# Editing a nanobody against a helix-turn-helix protein from Bacilli

Target, a helix-turn-helix protein from Bacilli (possibly one domain of it): MTKRKKMSKNDRISQMGKQLSGLRNKERLTIEELAEKLDVSSRMIYNYENGYNVISIEVIVKMYERKVFKDRTLEELADIFIIQIYK

Starting nanobody (VHH): QVQLVETGGGLVQPGGSLRLSCTASGFTKPPLLMTWYRQAPGKQRELVAVIFKSGRPLNYTDSVRGRFTISRDNTKNMVYLQMNSLKPEDTAVYYCNVVTSSSWGQGTQVTVSS

Backbone model:
């Protein structure tokens, strides 16, 4: 029998939001500061973190290019955010 | 100005194969990520596959895993999608894109029908 928990799409999007919140808090950034660094609205960051919106690939690339989460490679950020959606 | 041209689509029977090609131009540095998307009638465009500048494929959407292979040739500014074991649910217009571009090509139609 499978040992892997199957997650709904909504559960995966919510987990993605929690991962974003965790990374933001590790960098000691407010929602407003992260929004500024990513050139998105604070409302959009709130929506990502609460699972109301899917984080786009464009935003993930901005995280890397702008070194928002400085110790993360593009591959690591993609693995965190893209793989959760498409597993 | 980024330009994207998709080719290689067509009509094919279930179980068949197609190889899609994408020529990307108008960028000054090789894109960090290149993607294939598809859009079936009445549905939203969905991500199919992603490939890194290094040539390493990222994971594929579950419905194509093991059947589709993304690859790229940076010397020709091309990205490819090899589609094997095609199914009727793969019927869609296929688009390539570079992550930082809001421009889209015309796409290439893939139709899988008996």
């Amino acid at each position: 029998m499978t040992k892997r928990k199957k997650m709904s799409k909504n559960d995966r999007i919510s987990q993605m939001g929690k991962q974003l919140s965790g990374l933001r808090n590790k960098e000691r950034l407010t929602i407003e500061e992260l929004a500024e660094k990513l050139d998105v609205s604070s409302r959009m960051i709130y929506n990502y973190e609460n699972g109301y919106n899917v984080i786009s690939i464009e935003v993930i690339v901005k995280m890397y290019e702008r070194k928002v989460f400085k110790d993360r490679t593009l591959e690591e950020l993609a693995d965190i955010f893209i793989i959760q959606i498409y597993k | 100005q980024v330009q994207l041209v998709e080719t290689g689509g067509g009509l094919v029977q279930p179980g068949g194969s197609l190889r899609l090609s994408c020529t990307a131009s108008g960028f000054t540095k090789p894109p960090l990520l290149m993607t294939w998307y598809r859009q079936a009638p009445g549905k939203q465009r969905e991500l199919v596959a992603v490939i890194f500048k290094s040539g390493r494929p990222l994971n594929y959407t579950d419905s194509v895993r093991g059947r589709f292979t993304i690859s790229r040739d940076n010397t020709k500014n091309m990205v490819y999608l090899q589609m094997n074991s095609l199914k009727p649910e793969d019927t869609a217009v296929y688009y390539c894109n570079v992550v930082t571009s809001s421009s889209w090509g015309q796409g290439t139609q893939v139709t899988v029908s008996s």

The target site was mostly helical. Ile57, Ile60, Val61, Tyr64, Leu74, Ala78, Ile82, Ile83 and Tyr86 supplied nonpolar and aromatic surface, accompanied by the charged Lys9, Glu58, Glu65 and Glu75, with Lys87 in a loop.

All structures and binding outcomes here came from a prediction model, and none was measured. Each trial edited the best nanobody so far, the incumbent, and was compared with it. Numbering runs sequentially along each chain and follows no antibody scheme.

## CDR2 and its neighbour CDR1

Trial 1 made Phe52→Glu + Ser54→Asp in CDR2, and computed binding went down. Neither this variant nor the starting nanobody could be placed reliably on the target, so there were no contacts to compare. Two added carboxylates may have been a poor match for a site with several glutamates.

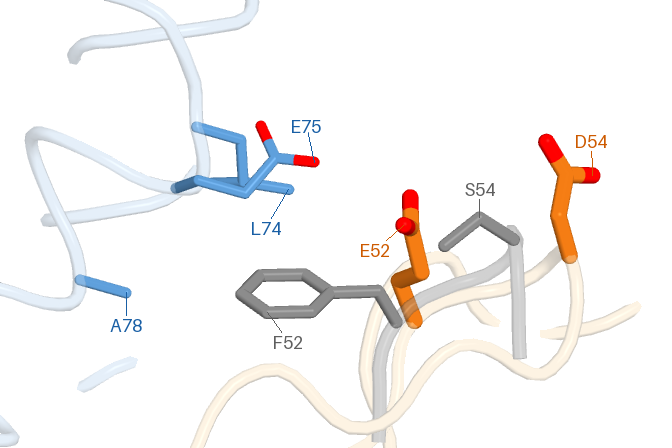
Phe52→Glu + Ser54→Asp with target Leu74, Glu75 and Ala78, showing old side chains in gray, new ones in orange and target residues in blue. In every panel, a dashed line is a polar contact in that particular model; some don't hold up in repeat predictions, and the text doesn't count them.

Trial 2, Phe52→Tyr + Leu58→Ile, was inferior by the score. These conservative CDR2 edits added a hydroxyl and moved a branch point, but the binding mode remained too uncertain to explain the result.

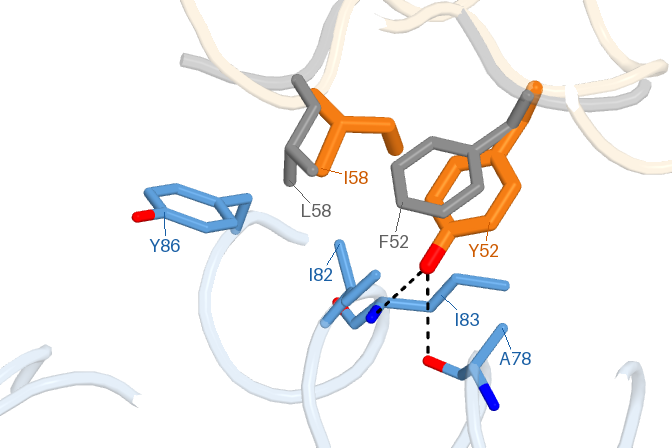
Phe52→Tyr + Leu58→Ile with target Ala78, Ile82, Ile83 and Tyr86, the old binder overlaid on the new pose.

In trial 3, Leu32→Ser + Leu33→Arg in CDR1 gave a nanobody predicted to bind more weakly. It too lacked a trustworthy pose. Replacing adjacent leucines with polar residues plausibly removed surface that could cover the target's hydrophobic side chains.

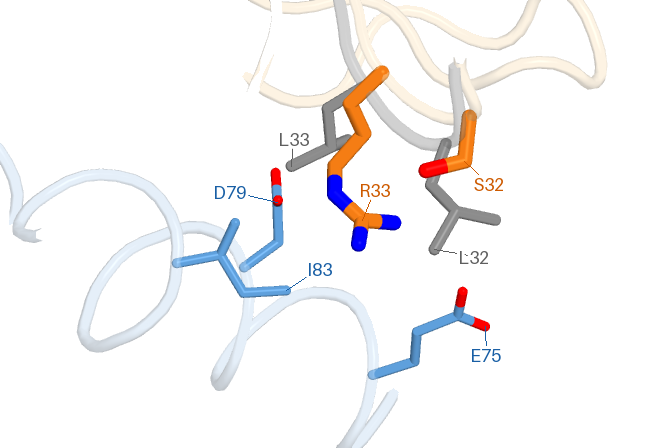
Leu32→Ser + Leu33→Arg with target Glu75, Asp79 and Ile83, the old binder overlaid on the new pose.

Trial 4 tested Phe52→Tyr alone, and computed binding fell. The extra hydroxyl was thus unfavorable even without the edit at position 58, although no dependable contacts showed why.

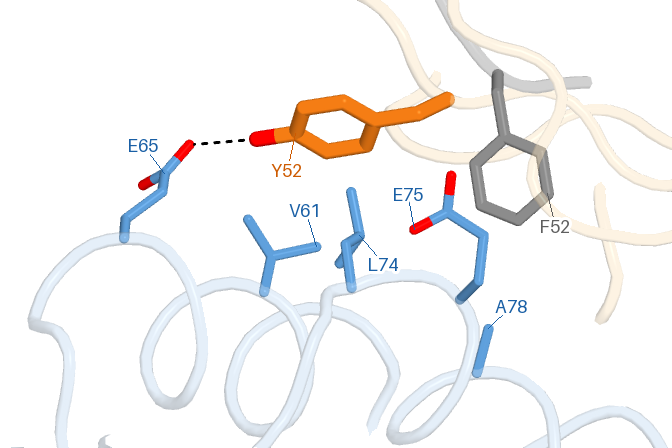
Phe52→Tyr with target Val61, Glu65, Leu74, Glu75 and Ala78.

Arg56→His in CDR2, trial 5, was inferior by the score. The placement was still unresolved, but losing a long, positively charged side chain could be a handicap against an acidic site.

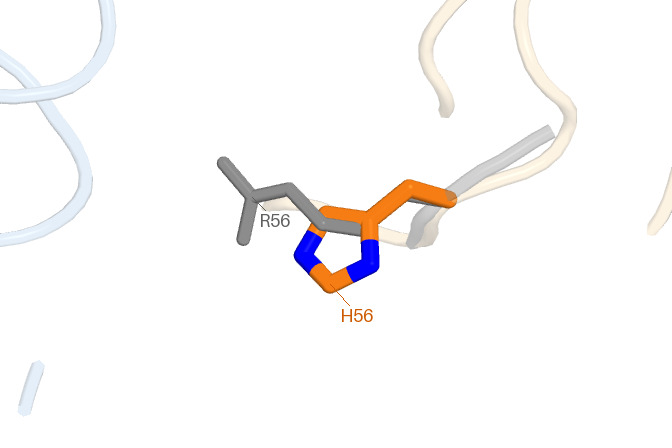
Arg56→His, with the old binder overlaid on the new pose and no target residue near enough to draw.

With Phe52→Leu + Ser54→Asp in trial 6, computed binding went down. No convincing pose emerged, and the two effects could not be separated. The starting sequence remained the incumbent.

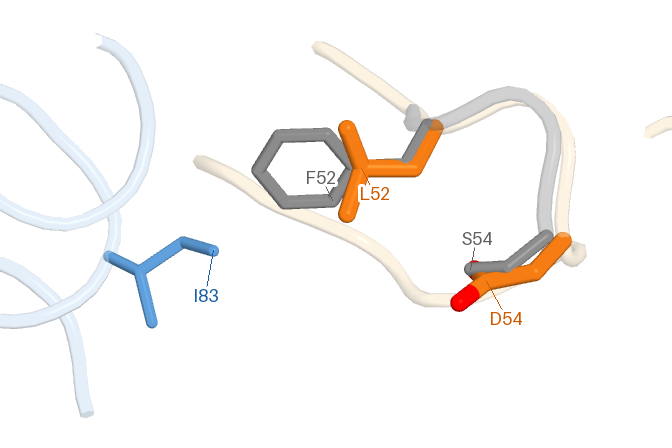
Phe52→Leu + Ser54→Asp with target Ile83, the old binder overlaid on the new pose.

Trial 7 combined Phe52→Leu + Lys53→Pro and was predicted to bind more tightly. The nanobody now had a credible pose, with its Leu52 against target Glu75 and its Pro53 against target Leu74. Leucine can lie along the nonpolar stem of a glutamate, and proline may have stiffened CDR2 in a useful shape. Leu52 had also appeared in trial 6, so its partner edit seemed to matter, but Pro53 was never tested alone. Both edits were carried forward.

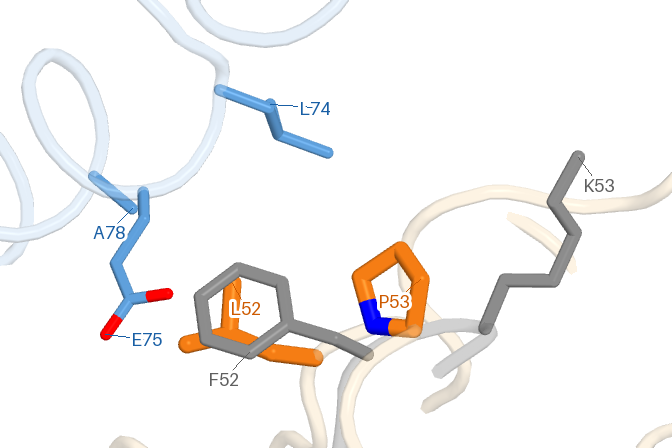
Phe52→Leu + Lys53→Pro with target Leu74, Glu75 and Ala78.

## CDR1 and CDR3 around target Val61

Trial 8 introduced Leu32→Lys + Val99→Leu, and computed binding dropped sharply. In the incumbent, CDR1 Leu32 had rested on target Tyr64, Glu65 and Leu74, while CDR3 Val99 had covered target Ile57, Glu58 and Val61. The variant could no longer be positioned with confidence. A charge on a partly hydrophobic patch, extra bulk at position 99, or both could have been responsible.

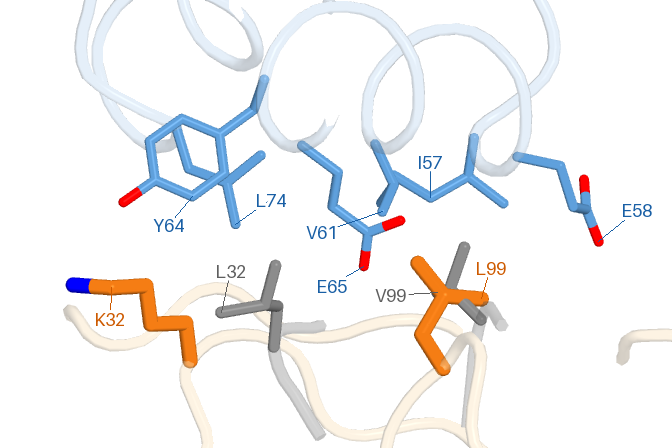
Leu32→Lys + Val99→Leu with target Ile57, Glu58, Val61, Tyr64, Glu65 and Leu74.

For trial 9, Leu32→Ser + Thr100→Leu left computed binding about level. Ser32 gave up the leucine's packing and only grazed target Val61 and Glu65, and nanobody Leu33 lost its contact with target Ile57. Meanwhile, CDR3 Leu100 lay against target Glu58, Val61 and Lys62, where threonine had merely brushed Glu65. Packing gained by one loop may have offset packing lost by the other. The incumbent stayed.

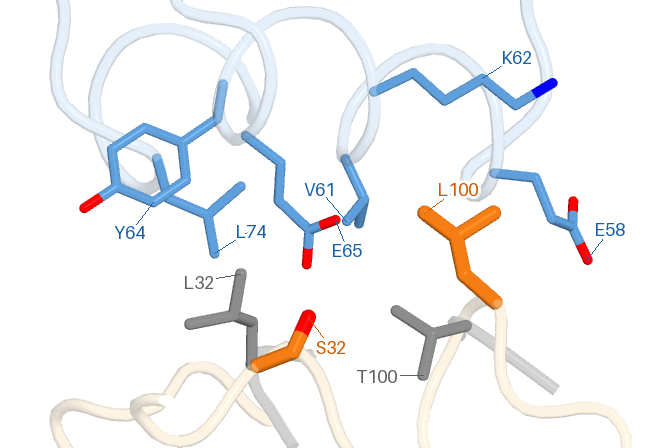
Leu32→Ser + Thr100→Leu with target Glu58, Val61, Lys62, Tyr64, Glu65 and Leu74.

Trial 10, Leu33→Ile + Thr100→Pro, was superior by the score. Ile33 kept the leucine's partners, target Ile57, Val61 and Leu74. Pro100 made only light contact, adding target Val61 to the Glu65 that threonine had brushed. Such similar contacts did not explain the gain, though a β-branched side chain and a proline could each have restrained their loops. This pair became part of the incumbent.

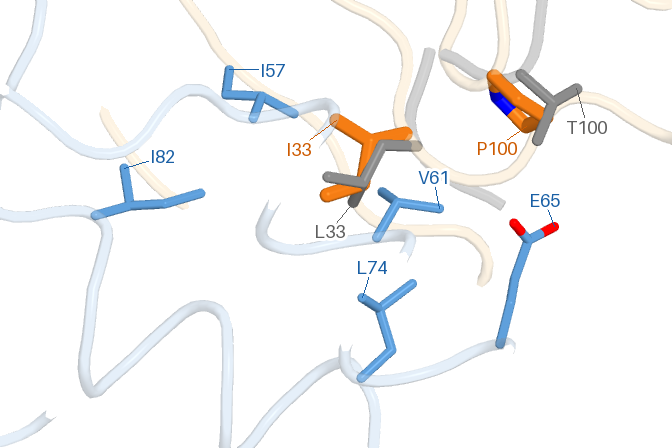
Leu33→Ile + Thr100→Pro with target Ile57, Val61, Glu65, Leu74 and Ile82.

Trial 11 made Pro53→Leu + Val99→Gly + Ser102→Asp and was predicted to bind far more weakly. Pro53 had touched target Leu74, Val99 had packed against target Ile57, Glu58 and Val61, and CDR3 Ser102 had skimmed target Glu58. None of the replacements held a stable contact, and the salt bridge from CDR1 Lys29 to target Glu65 disappeared. Lost packing, looser loops and an aspartate near a glutamate were all possible causes.

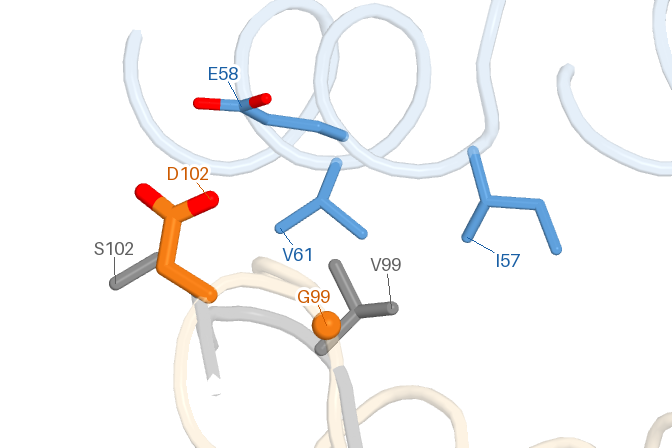
Val99→Gly + Ser102→Asp with target Ile57, Glu58 and Val61.

Val99→Gly alone, in trial 12, was greatly inferior by the score. Glycine retained just a glancing contact with target Val61. Framework Leu47 picked up target Ile57, but nanobody Lys29 again lost its bridge to target Glu65. Removing the valine was therefore enough for a large loss in this background, probably because the pose relied on its packing.

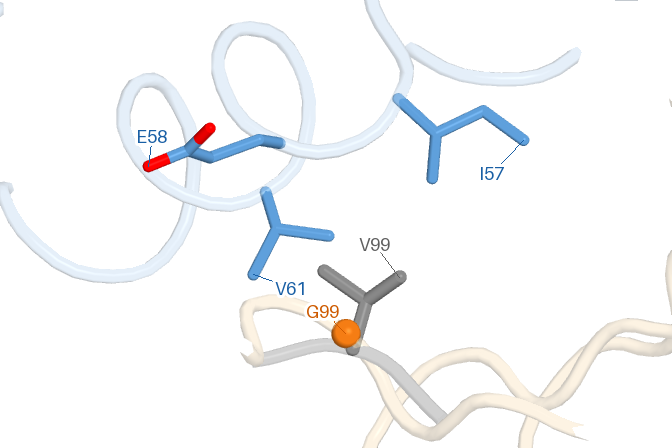
Val99→Gly with target Ile57, Glu58 and Val61.

In trial 13, Pro100→Leu sent computed binding steeply down. The leucine packed against target Glu58 and Val61, making fuller contact than proline had, yet the bridge between nanobody Lys29 and target Glu65 was lost. Leu100 had been tolerated in trial 9, alongside Ser32 and Leu33, so its cost apparently depended on its neighbours and on the residue it replaced. More contact at one position did not guarantee a better interface.

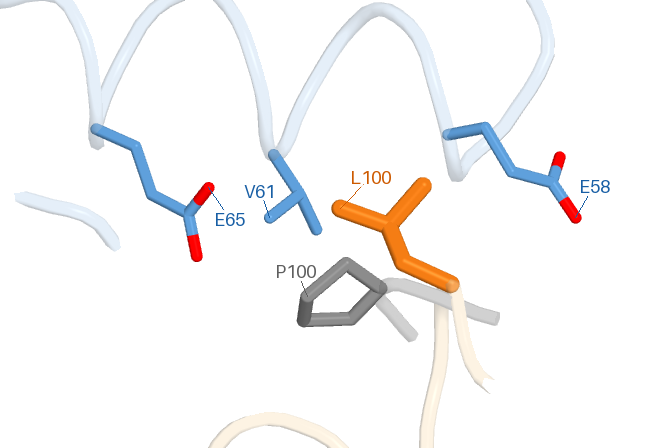
Pro100→Leu with target Glu58, Val61 and Glu65.

## CDR2 and CDR3, from target Glu58 to Ile83

Trial 14 brought together Ser54→Pro + Asn59→Trp + Val99→Gly, and computed binding went up. The pose shifted. In CDR2, Pro54 gave up the serine's hydrogen bond to target Glu75 and had no lasting contact, while Trp59 lay on target Ile83, where asparagine had met Ile82. Gly99 exchanged the valine's packing for a backbone-to-backbone hydrogen bond with target Glu58. Elsewhere, nanobody Ile33 gained target Ile82, framework Leu47 gained target Ile82 and Ile83, and nanobody Arg56 lost a salt bridge to target Asp79.

The glycine that had been so costly alone thus belonged to a favorable combination. Perhaps the CDR2 edits supported a placement with more hydrophobic coverage, in which the absence of a side chain let the CDR3 backbone approach the target. No single edit could be credited, and all three were kept.

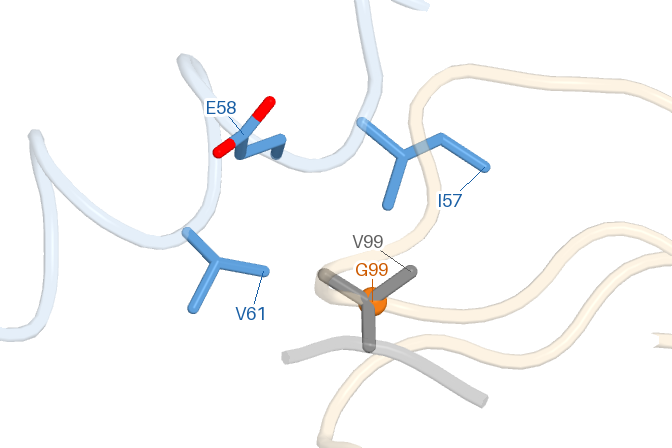
Val99→Gly with target Ile57, Glu58 and Val61.

Trial 15, Pro57→Val in CDR2, was predicted to bind more tightly and became the incumbent. Neither residue touched the target consistently, so contacts offered no explanation. Releasing the proline's backbone constraint may have helped nearby CDR2 residues settle against the target.

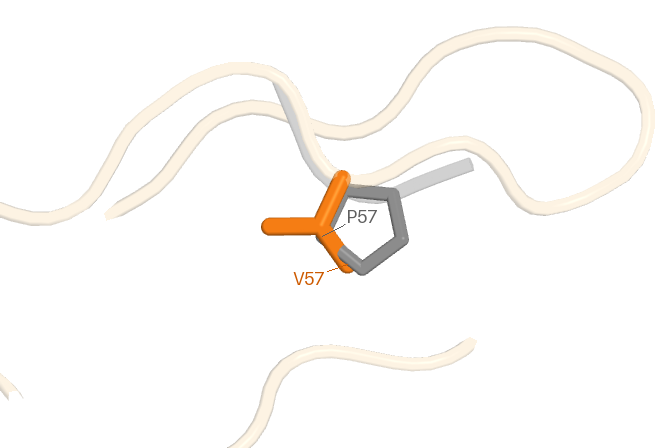
Pro57→Val, with no target residue near enough to draw.

## The loops around target Leu74

Leu32→Met + Leu52→Ala, trial 16, was far inferior by the score. Nanobody Leu32 had covered target Tyr64, Glu65 and Leu74, and Leu52 had covered target Leu74 and Glu75. After the edits, no reliable pose remained. Methionine is more flexible than leucine and alanine much shorter, so the pair may have weakened two supports around target Leu74 at once.

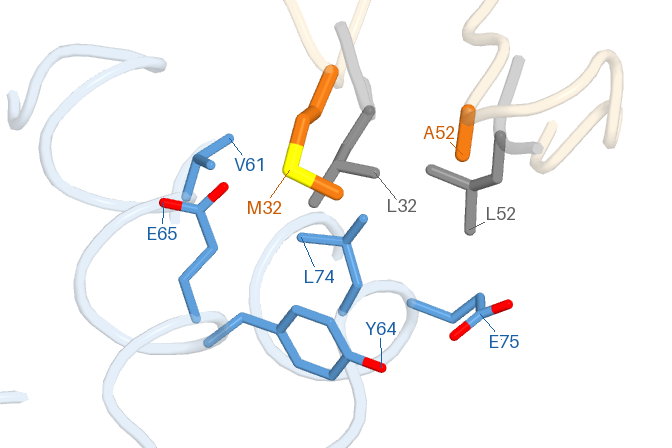
Leu32→Met + Leu52→Ala with target Val61, Tyr64, Glu65, Leu74 and Glu75.

## The CDR3 backbone and the flanking loops

With Gly99→Ser + Ser101→Asn in trial 17, computed binding fell a long way. Gly99 had provided the backbone hydrogen bond to target Glu58, and Ser101 had lightly touched target Ile57 and Glu58. The variant's placement became uncertain. Both edits added bulk to CDR3, which may have prevented its close approach in the shifted pose.

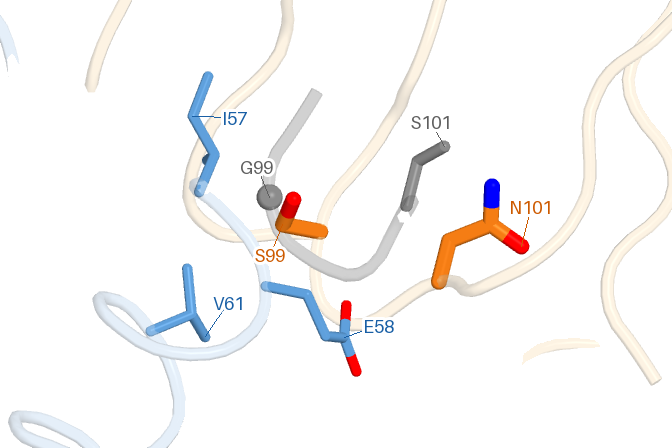
Gly99→Ser + Ser101→Asn with target Ile57, Glu58 and Val61.

Trial 18 made Leu32→Pro + Leu58→Tyr and was predicted to bind much more weakly. Pro32 packed only against target Val61, abandoning Tyr64, Glu65 and Leu74. Nanobody Tyr58 preserved the leucine's contacts with target Glu75 and Ile83 and added a hydrogen bond to the Glu75 backbone. Nanobody Pro53 gained target Leu74, while Ser102 lost target Glu58. The new contacts did not compensate, and lost CDR1 packing was a plausible cause, though neither edit was isolated.

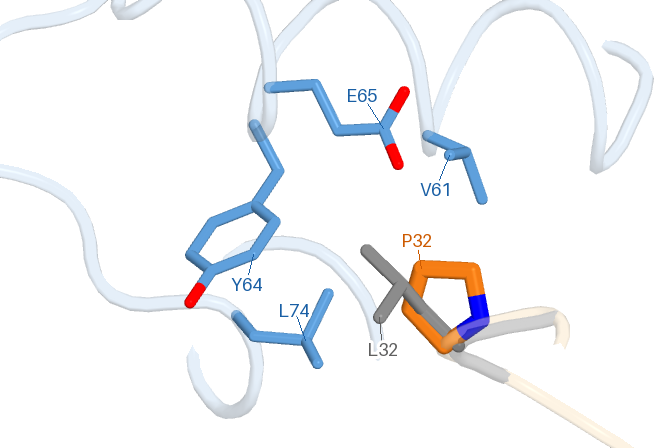
Leu32→Pro with target Val61, Tyr64, Glu65 and Leu74.

## The whole interface

The best design overall came from trial 15. It carried Leu33→Ile + Phe52→Leu + Lys53→Pro + Ser54→Pro + Pro57→Val + Asn59→Trp + Val99→Gly + Thr100→Pro. It was far superior to the start by the score, and its interface was predicted with confidence.

Final nanobody: QVQLVETGGGLVQPGGSLRLSCTASGFTKPPLIMTWYRQAPGKQRELVAVILPPGRVLWYTDSVRGRFTISRDNTKNMVYLQMNSLKPEDTAVYYCNVGPSSSWGQGTQVTVSS

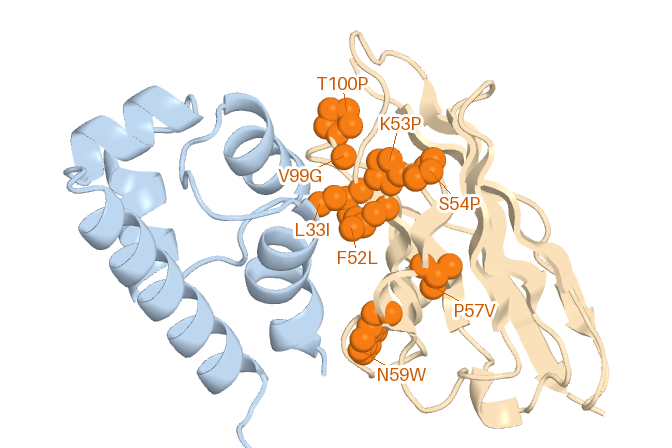
The final complex, with the target in pale blue, the nanobody in pale orange and side chains that differ from the start as orange spheres.

The predictions favored broad nonpolar coverage of this target's helices. In CDR1, a branched aliphatic pair suited the site: Leu32 against target Tyr64, Glu65 and Leu74, and Ile33 against target Ile57, Val61, Leu74 and Ile82. In CDR2, Leu52 covered target Leu74 and Glu75, while Val50, Leu58 and Trp59 gathered around target Ile83. The framework contributed too, with Leu47 on target Ile82, Ile83 and Tyr86, and Tyr37 on target Tyr86.

The favored design also met the target's acids with positive side chains, pairing nanobody Lys29 with target Glu65 and nanobody Arg56 with target Glu75. At target Glu58, it used the backbone of Gly99 and the small side chain of Ser102. Its loop shape appeared to suit proline at position 100 and valine at position 57, despite little or no direct contact.

The predictions argued against combinations that added acids to CDR2 or CDR3, shortened Leu52, enlarged residues beside the CDR3 hydrogen bond, or gave up Leu32 without replacement packing. They also discouraged moving edits between designs in isolation: glycine at position 99 was favored only together with Pro54 and Trp59, in the shifted pose.